The target is acylphosphatase from Paracoccaceae; the sequence shown may be one domain of it.

Target sequence: MAAIIHERFVLSGDVGAPEFPAWIARHAARLGLQARMGPRSAGRLELTVGGPPDLVDAMELGCSLGPIGVWVETVDRESIGPEGARNVP

Starting binder, a nanobody: QVQLVESGGGLVQAGGSLRLSCAASGRTSSIRLQGWFRQAPGKERDIVAAIRPGDDRTYYADSVKGRFTISRDNAKNTVYLQMNSLKPEDTAVYYCNALVYLPGSGPTRMSWGQGTQVTVSS

Predicted structure:
């Protein structure tokens, strides 16, 4: 089975630029992944990502890029099960 | 810190081939993911290919599948992008990038290279 994994990404750094969520959405769409934005605060941005493991890896690398005005210092990944993905509105 | 230097760009006719190199220096044992991005004039920087060191996981954008191959020489800490059957739409500045992992204590840090120009003439 080509596994579909669900992971929560936590991006830390200078990530509060208002265009960053749209950047993330475009990157996910190019990869054919589901991505859902979560909480945002000063210096922190969460999202959940669902898809094949190889594409989730590519999503992480792309999120670290960001548009002009974004500096991602760290990307943390946490595996979430199908129950967790279903609970993310 | 990790420093990345791209090389291998140039001018080539459509249908030709080029091999880009991304040499890493510094704390290279901490590299977790590497990839190639490209930016054509007037467009956003888009992912081309990615590789995870230590296993054979790779990713390719649909536009380059079957034509481009990403690989890594662990001994040289160098990532390559073999680009075959080049098309004018492949014209862009190509950047390599790395996610750096600091196990046990530090955040993952990002590194970029300066870019290398690839121009494909028809």
């Amino acid at each position: 089975m080509a596994a579909i994994i669900h992971e929560r990404f936590v991006l830390s750094g200078d990530v509060g630029a208002p265009e960053f969520p749209a950047w993330i959405a475009r990157h996910a769409a190019r990869l054919g992944l589901q991505a859902r934005m979560g909480p945002r605060s000063a210096g922190r941005l969460e999202l959940t990502v669902g898809g094949p493991p190889d594409l989730v890896d590519a999503m992480e690398l792309g999120c670290s890029l960001g548009p002009i005005g974004v500096w991602v210092e760290t990307v943390d990944r946490e595996s979430i099960g199908p129950e967790g993905a279903r609970n993310v509105p | 810190q990790v420093q990345l230097v791209e090389s291998g760009g140039g001018l080539v006719q459509a249908g030709g081939s080029l091999r880009l190199s991304c040499a890493a220096s510094g704390r290279t044992s901490s590299i977790r993911l590497q990839g190639w991005f490209r930016q054509a004039p007037g467009k956003e920087r888009d992912i081309v290919a990615a590789i995870r060191p230590g296993d054979d996981r790779t990713y390719y954008a649909d536009s380059v599948k079957g034509r481009f191959t990403i690989s890594r020489d662990n001994a040289k800490n160098t990532v390559y992008l073999q680009m075959n059957s080049l098309k004018p739409e492949d014209t862009a500045v190509y950047y390599c990038n790395a996610l750096v992992y600091l196990p046990g204590s530090g955040p993952t840090r990002m590194s970029w290279g300066q870019g290398t120009q690839v121009t494909v003439s028809s």

Every structure and every effect on binding described here is a computed estimate, plausible but never measured; residues are numbered sequentially along each chain.

The first round made one change, Thr58 to His, in the second complementarity-determining region (CDR2) of the binder. What Thr58 touched cannot be said, because the model did not settle on a dependable placement for the starting design. Predicted binding was unchanged, so the starting design remained the incumbent. In the variant's model, His58 only grazed Asp54 of the target. An imidazole ring can be drawn to an acidic residue, but so slight a contact gives little reason to expect a gain.

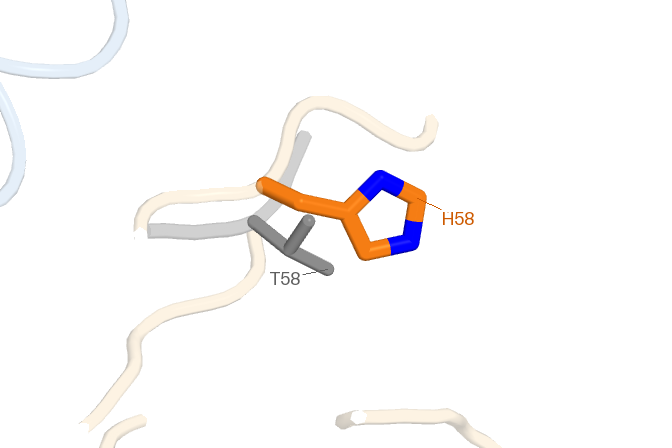
Thr58 to His in the binder, with the old side chain in gray and the new one in orange; target residues are drawn in blue in these views, but none lies close enough to appear here. Only one of the repeated predictions is pictured each time, with dashes for its possible hydrogen bonds; the text follows the consensus of the predictions, so the two can differ.

The second round made two changes to the starting design: Thr58 to Ala in CDR2 and Thr108 to Ser in CDR3, the binder's third loop. Neither threonine had a contact that could be trusted, again for want of a reliable pose. Predicted binding was improved, and the double variant became the incumbent, carrying both Ala58 and Ser108 forward. Ala58 made only marginal contact with the target's Asp54, while Ser108 formed a hydrogen bond, backbone to backbone, with the target's Val75. That bond is a plausible contributor, but the two changes arrived together and the gain cannot be assigned to either.

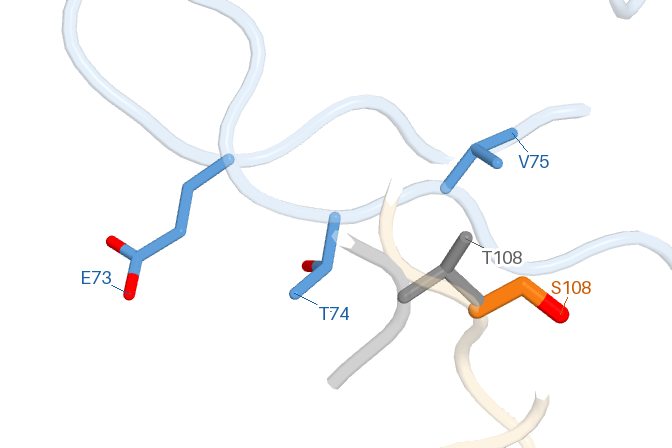
Thr108 to Ser in the binder, near Glu73, Thr74 and Val75 of the target.

The third round made two changes in CDR3: Leu99 to Gly and Arg109 to Tyr. In the incumbent, Leu99 lay against Glu60, Leu61 and Val75 of the target, and Arg109 formed a salt bridge with the target's Glu73. Predicted binding was reduced, and the incumbent stayed in place. No reliable pose emerged for the variant, so its new contacts are unknown. Glycine has no side chain to cover Leu61, and tyrosine has no positive charge to pair with Glu73; either loss could have contributed, and this round does not separate them.

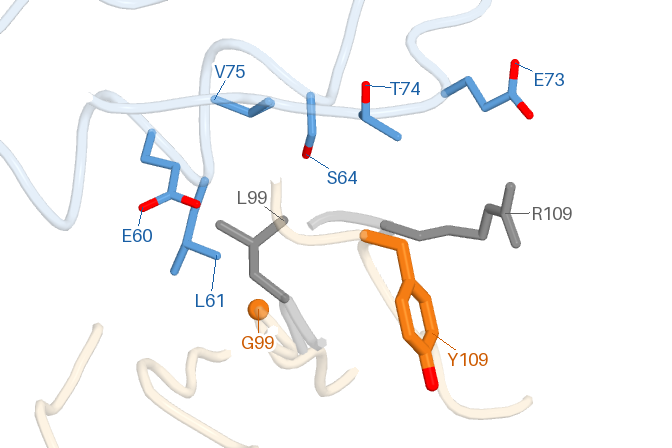
Leu99 to Gly and Arg109 to Tyr in the binder, with Glu60, Leu61, Ser64, Glu73, Thr74 and Val75 of the target among the residues drawn.

The fourth round changed Met110 to Pro, also in CDR3. Met110 had rested on the target's Leu61 and Ser64. Predicted binding was improved, and Pro110 was carried forward in a new incumbent. The proline kept its contact with Ser64 but not the one with Leu61, while elsewhere the binder's Asp46 came to lie against the target's Arg30. Proline is more rigid than methionine, which may have helped hold the loop in a suitable shape, though the contacts alone do not establish this.

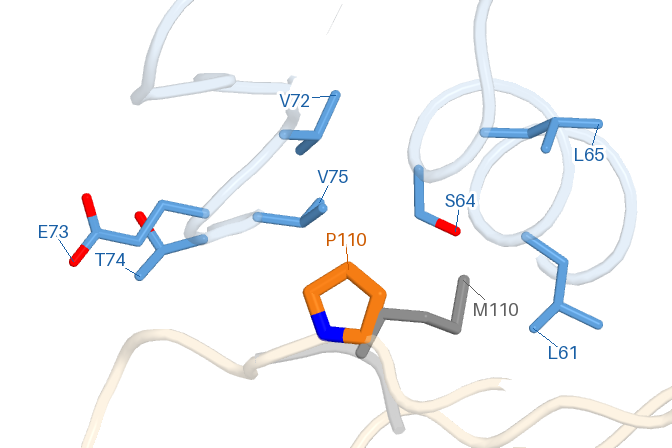
Met110 to Pro in the binder, with Leu61, Ser64, Leu65, Val72, Glu73, Thr74 and Val75 of the target drawn.

The fifth round changed Pro107 to Ala in the same loop. Pro107 had been in contact with the target's Asp76. Predicted binding was unchanged, and the incumbent kept its proline. Ala107 met the same aspartate, so the likely reason is simply that a small, uncharged side chain of either kind could fill this role.

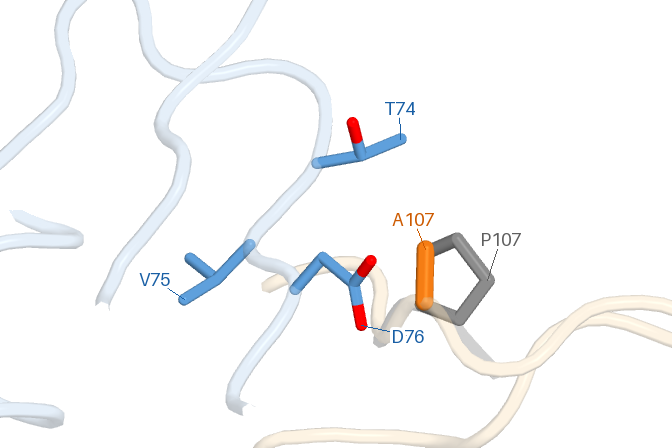
Pro107 to Ala in the binder, near Thr74, Val75 and Asp76 of the target.

The sixth round changed Leu102 to Thr, further back in CDR3. Leu102 had only brushed against the target's Thr74. Predicted binding was reduced, and the incumbent was retained. Thr102 had no lasting contact with the target. Threonine is smaller and more polar than leucine, so some greasy contact was probably lost, but the original touch was so light that it does not fully account for the result.

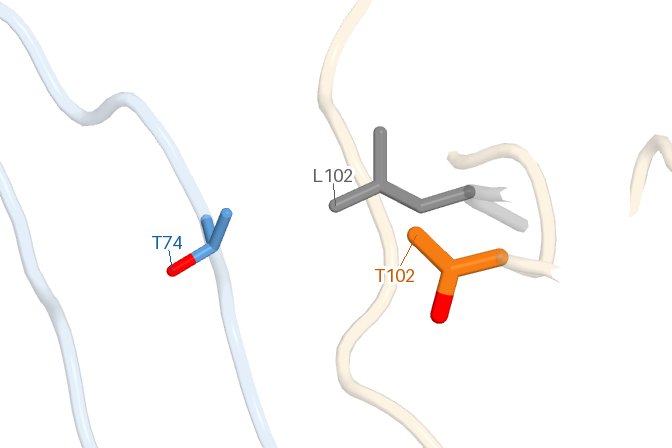
Leu102 to Thr in the binder, near Thr74 of the target.

The seventh round changed Leu99 to Arg, this time with no other change. In the incumbent, Leu99 was set against the target's Glu60 and Leu61. Predicted binding was reduced by a large margin, so leucine stayed. The model gave no trustworthy placement for the variant. The nearby Glu60 might seem to invite a positive charge, yet arginine is a poor replacement for the greasy surface that leucine offers Leu61, and that is the likelier problem. This round tested position 99 alone, and it showed that leucine there mattered to the prediction.

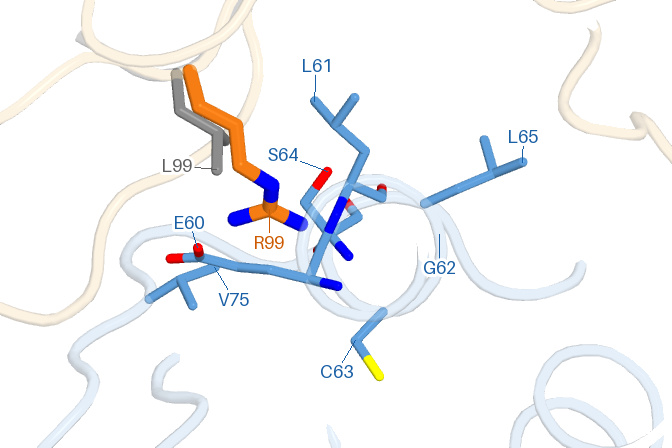
Leu99 to Arg in the binder, with the variant laid onto the earlier design's pose, near Glu60, Leu61, Gly62, Cys63, Ser64, Leu65 and Val75 of the target.

The eighth round moved to the first loop, CDR1, and changed Leu33 to Trp. Leu33 had been nestled against Asp57 and Leu61 of the target. Predicted binding was again reduced by a large margin, and the incumbent held. Trp33 still met Asp57 but no longer Leu61. Other differences looked favorable: the binder's Arg57 gained a salt bridge with the target's Asp54, and its Arg52 no longer sat near the like-charged Arg77. These did not rescue the design. Tryptophan's bulk probably suited the space filled by leucine badly.

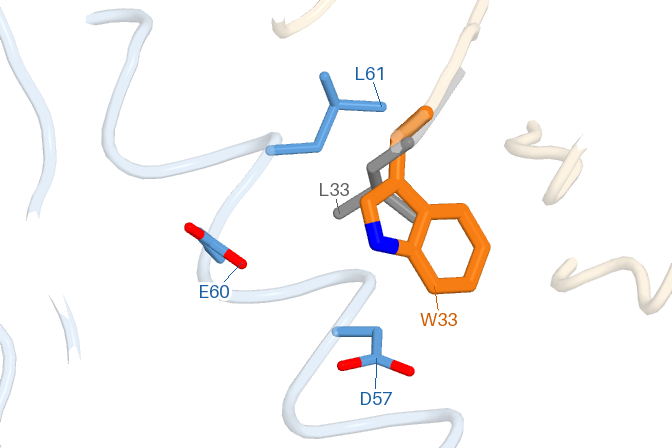
Leu33 to Trp in the binder, near Asp57, Glu60 and Leu61 of the target.

The ninth round made two changes: Gly35 to Tyr in CDR1 and Arg57 to Lys in CDR2. Gly35 had been in glancing contact with the target's Leu61, while Arg57 had no stable partner there. Predicted binding was reduced by a large margin, and both original residues stayed in the incumbent. With no dependable pose for the variant, its contacts cannot be read. Exchanging arginine for lysine preserves the positive charge, whereas replacing glycine with tyrosine adds a great deal of bulk, so the latter is the more suspect change, though the pair was not separated.

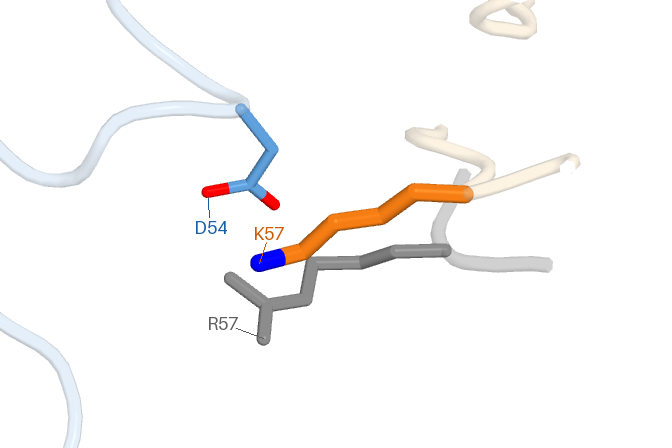
Arg57 to Lys in the binder, with the variant laid onto the earlier design's pose, near Asp54 of the target.

The tenth round changed Tyr59 to Gly in CDR2. Tyr59 had covered Leu31, Asp54, Leu55 and Ala58 of the target. Predicted binding was improved, and Gly59 entered the new incumbent. The glycine itself only skimmed Asp54, Leu55 and Ala58. Other contacts shifted: the side chain of the binder's Arg45 gained hydrogen bonds to the backbone of the target's Leu65 and Gly66, and Ile47 reached Leu31, while Phe37 gave up Leu61 and Gly62 and Ile47 gave up Ala58. Removing the large ring may have let the binder settle into this alternative arrangement.

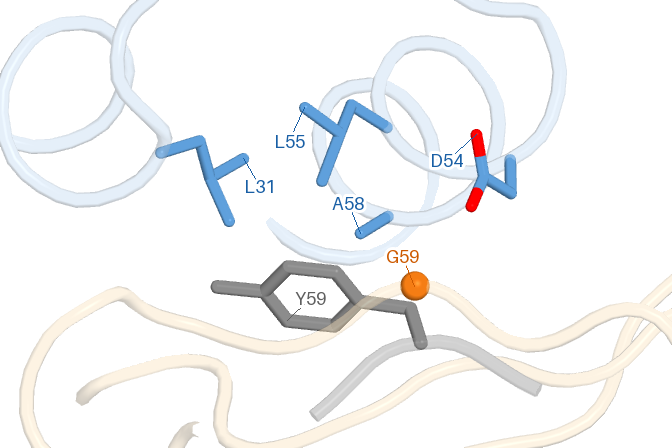
Tyr59 to Gly in the binder, near Leu31, Asp54, Leu55 and Ala58 of the target.

The eleventh round changed Pro103 to Gly in CDR3. Pro103 had no steady contact with the target. Predicted binding was unchanged, and the incumbent kept proline. Gly103 found no stable partner either, and the only noted difference was that the binder's Asp62 no longer rested on the target's Arg30. A position that does not engage the target would be expected to tolerate such a change.

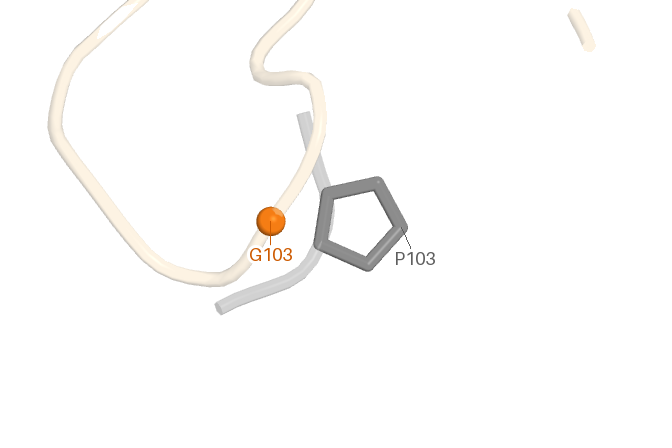
Pro103 to Gly in the binder, with no target residue close enough to be drawn.

The twelfth round changed Ser108 to Tyr. In the incumbent, Ser108 held the backbone-to-backbone hydrogen bond with the target's Val75. Predicted binding was reduced, and serine was kept. Tyr108 had no lasting contact with the target. Arg45 also lost its backbone hydrogen bond to His27, its side-chain bond to the backbone of Leu65 and its packing on Leu65, while Phe37 turned to Leu61 and Gly62, and Ile47 to His27. The bulky ring probably did not suit the close approach to Val75.

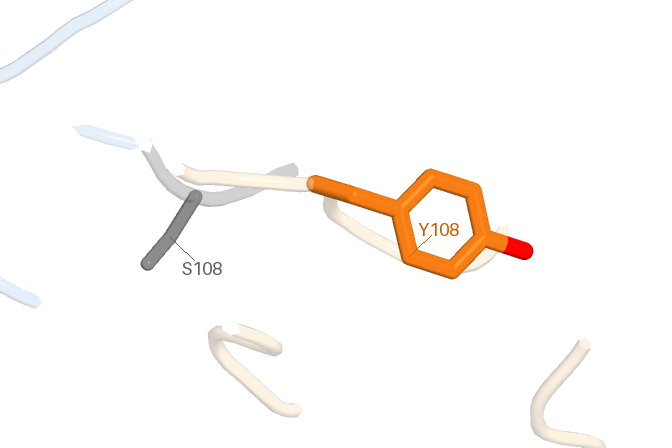
Ser108 to Tyr in the binder, with the old binder laid onto the new pose and no target residue close enough to be drawn.

The thirteenth round changed Arg32 to His in CDR1. Arg32 had formed a salt bridge with the target's Glu60, but its positive charge also lay near that of Arg77. Predicted binding was unchanged, and arginine remained. His32 made a hydrogen bond to Glu60, so a polar link to that acid survived, which may be why little changed. Arg45 lost the same three contacts as in the preceding round, while Phe37 gained Leu61, and Ile47 gained His27 and Ala58. Those Arg45 contacts therefore cannot by themselves decide the predicted outcome.

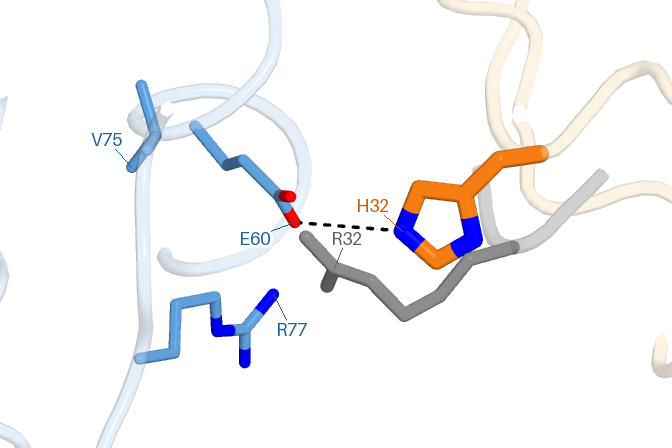
Arg32 to His in the binder, near Glu60, Val75 and Arg77 of the target.

The fourteenth round changed Ser105 to Asn in CDR3. Ser105 had no enduring contact with the target. Predicted binding was unchanged, and the incumbent stood. Asn105 made no stable contact either, although Asp62 again came away from Arg30. One small polar residue had replaced another at a place that does not appear to engage the target.

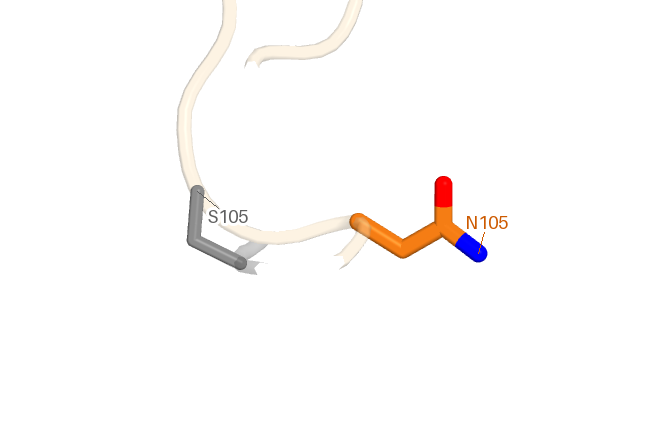
Ser105 to Asn in the binder, with no target residue close enough to be drawn.

The fifteenth round changed Ala50 to Tyr in CDR2. Ala50 had sat against the target's Ala58. Predicted binding was reduced by a large margin, and alanine was kept. Yet Tyr50 had more contacts of its own: a side-chain hydrogen bond to the backbone of Asp54, and packing on Asp54, Asp57, Ala58 and Leu61. Elsewhere, Leu33 lost Glu60 and Arg45 lost its bonds to the backbone of Leu65 and Gly66, while Phe37 gained Leu61 and Gly62, and Ile47 gained Ala58. The large side chain probably made its own contacts at the expense of the wider fit.

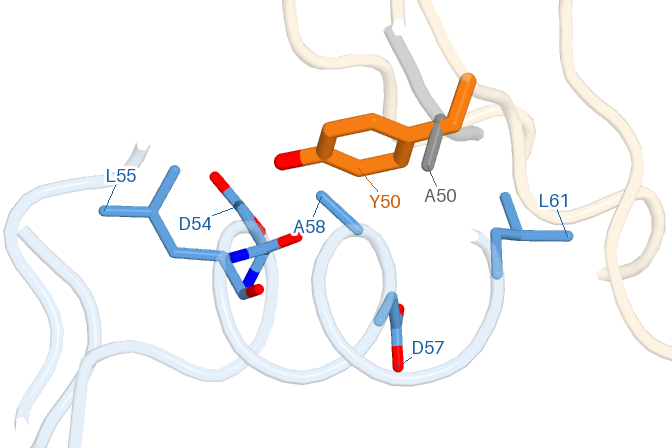
Ala50 to Tyr in the binder, near Asp54, Leu55, Asp57, Ala58 and Leu61 of the target.

The sixteenth round changed Pro107 to Glu. Pro107 still lay beside the target's Asp76. Predicted binding was unchanged, and proline stayed in the incumbent. Glu107 touched both Thr74 and Asp76, while Asp62 lost its contact with Arg30. A second acid beside Asp76 might be expected to carry a penalty, but none appeared in the prediction; the added contact with Thr74 may have offset it.

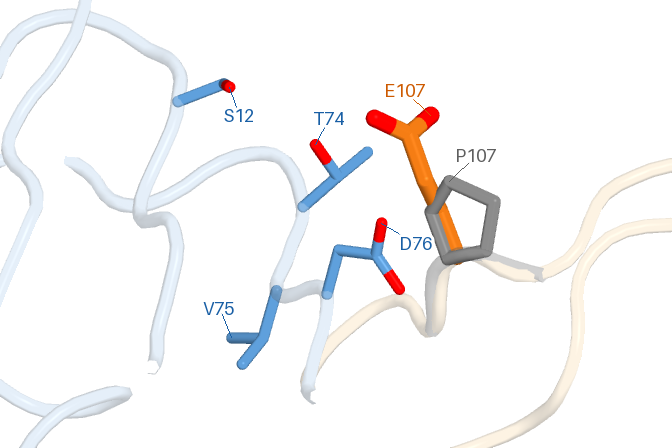
Pro107 to Glu in the binder, near Ser12, Thr74, Val75 and Asp76 of the target.

The seventeenth round made two changes: Gly35 to Ala in CDR1 and Pro110 to Ser in CDR3. Gly35 had lightly met the target's Leu61, and Pro110 had been pressed against Ser64 and Val72. Predicted binding was reduced by a large margin, and neither change was kept. Ala35 sat more fully on Leu61, but Ser110 held no lasting contact. Leu33 lost Glu60, and Arg45 lost its bonds to the backbone of Leu65 and Gly66, while Phe37 gained Leu61 and Gly62, and Ile47 gained His27. Serine offers less nonpolar surface to Val72 than proline, a possible cause, but the added bulk at position 35 could equally have mattered.

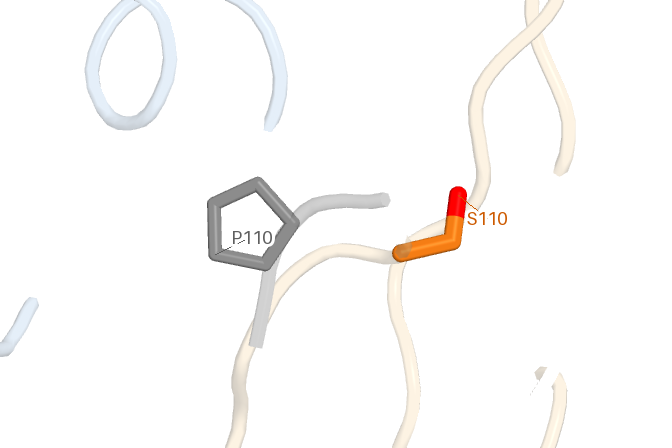
Pro110 to Ser in the binder, with the old binder laid onto the new pose and no target residue close enough to be drawn.

The eighteenth round made two changes in CDR2: Arg52 to Phe and Gly59 to Val. Arg52 had formed a salt bridge with the target's Asp57, with its charge also near Arg77; Gly59 had skimmed Asp54, Leu55 and Ala58. Predicted binding was reduced by a large margin, and the incumbent was unaltered. Phe52 lay on Asp54 and Asp57, and Val59 made fuller contact with the three residues that glycine had skimmed. Leu33, however, lost Glu60 and Leu61, and Arg45 lost its backbone bond to His27, while Phe37 gained Leu61 and Gly62, and Ile47 gained His27. Phenylalanine cannot replace arginine's charge beside Asp57, a likely cost, though the share due to valine is unknown.

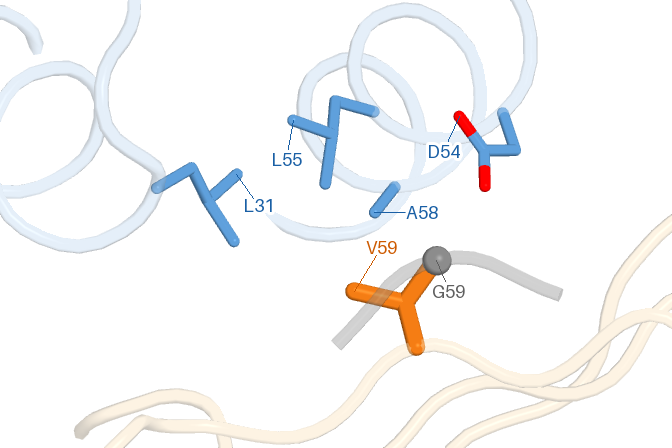
Gly59 to Val in the binder, near Leu31, Asp54, Leu55 and Ala58 of the target.

The nineteenth round changed Ala50 to Gln. Ala50 was still in contact with the target's Ala58. Predicted binding was reduced by a large margin, and alanine stayed. Gln50 merely grazed Ile68. The binder's Glu44 lost its salt bridge with the target's Arg30, and Arg45 lost its bonds to the backbone of Leu65 and Gly66. A longer, polar side chain was probably a poor substitute for alanine beside Ala58.

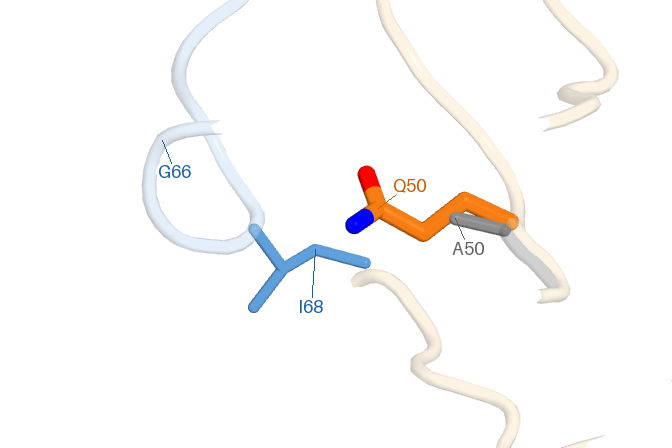
Ala50 to Gln in the binder, with the old binder laid onto the new pose, near Gly66 and Ile68 of the target.

The best design overall was thus the incumbent set in the tenth round. It differs from the starting nanobody by Ala58, Gly59, Ser108 and Pro110, and its predicted binding was improved by a large margin over the start, with a confidently modelled interface.

Final binder: QVQLVESGGGLVQAGGSLRLSCAASGRTSSIRLQGWFRQAPGKERDIVAAIRPGDDRAGYADSVKGRFTISRDNAKNTVYLQMNSLKPEDTAVYYCNALVYLPGSGPSRPSWGQGTQVTVSS

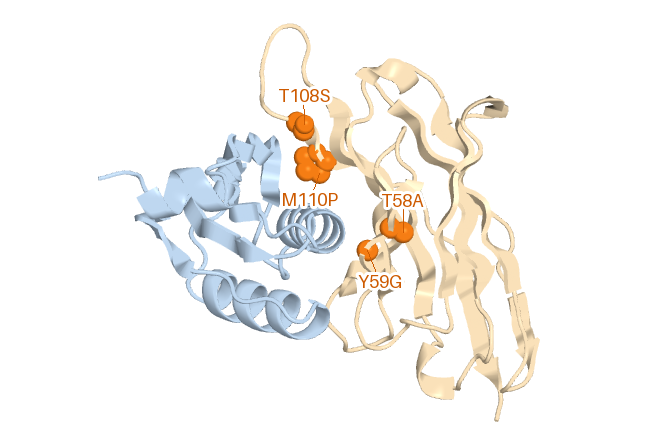
The whole final complex, with the target in pale blue, the binder in pale orange, and the side chains that differ from the starting design shown as orange spheres.

What the predictions favor against this target is a greasy center framed by charge. Leu33 and Leu99 of the binder meet around the target's Leu61, and both positions favor leucine: tryptophan at 33 and arginine at 99 each carried a large predicted cost. Ala50, against the target's Ala58, favors a small side chain, since both tyrosine and glutamine fared much worse. Position 59 favored glycine over tyrosine; valine appeared only alongside the loss of Arg52, so its own effect is uncertain.

Around that center, the target's charged residues call for opposite charges. The final model pairs Arg32 with Glu60, Arg52 with Asp57, Glu44 with Arg26 and Arg30, and Asp46 with Arg30. At position 32 histidine served as well as arginine, so a polar link to Glu60 may suffice. Arg52 is probably worth keeping, but it was tested only in a pair.

Along the target's strand, Ser108 favors a small residue that keeps the backbone bond to Val75, and tyrosine there was predicted to be worse. Position 110 favored proline over methionine; serine is unproven, having been tried only with a change at Gly35. Gly35 itself is best left alone, as both pairs that altered it fared much worse, though neither isolates it. Leu102 also favors leucine over threonine, for reasons the contacts only partly show.

Positions 103, 105 and 107 tolerated every change tried, so they offer freedom but showed no route to improvement. The main thing to avoid is judging a side chain by its own contacts alone: Tyr50 gained several and still fared much worse, while Gly59 gave up most of tyrosine's and fared better. The predictions favor small residues where the chains run close, leucine around Leu61, and charge where the target offers its opposite.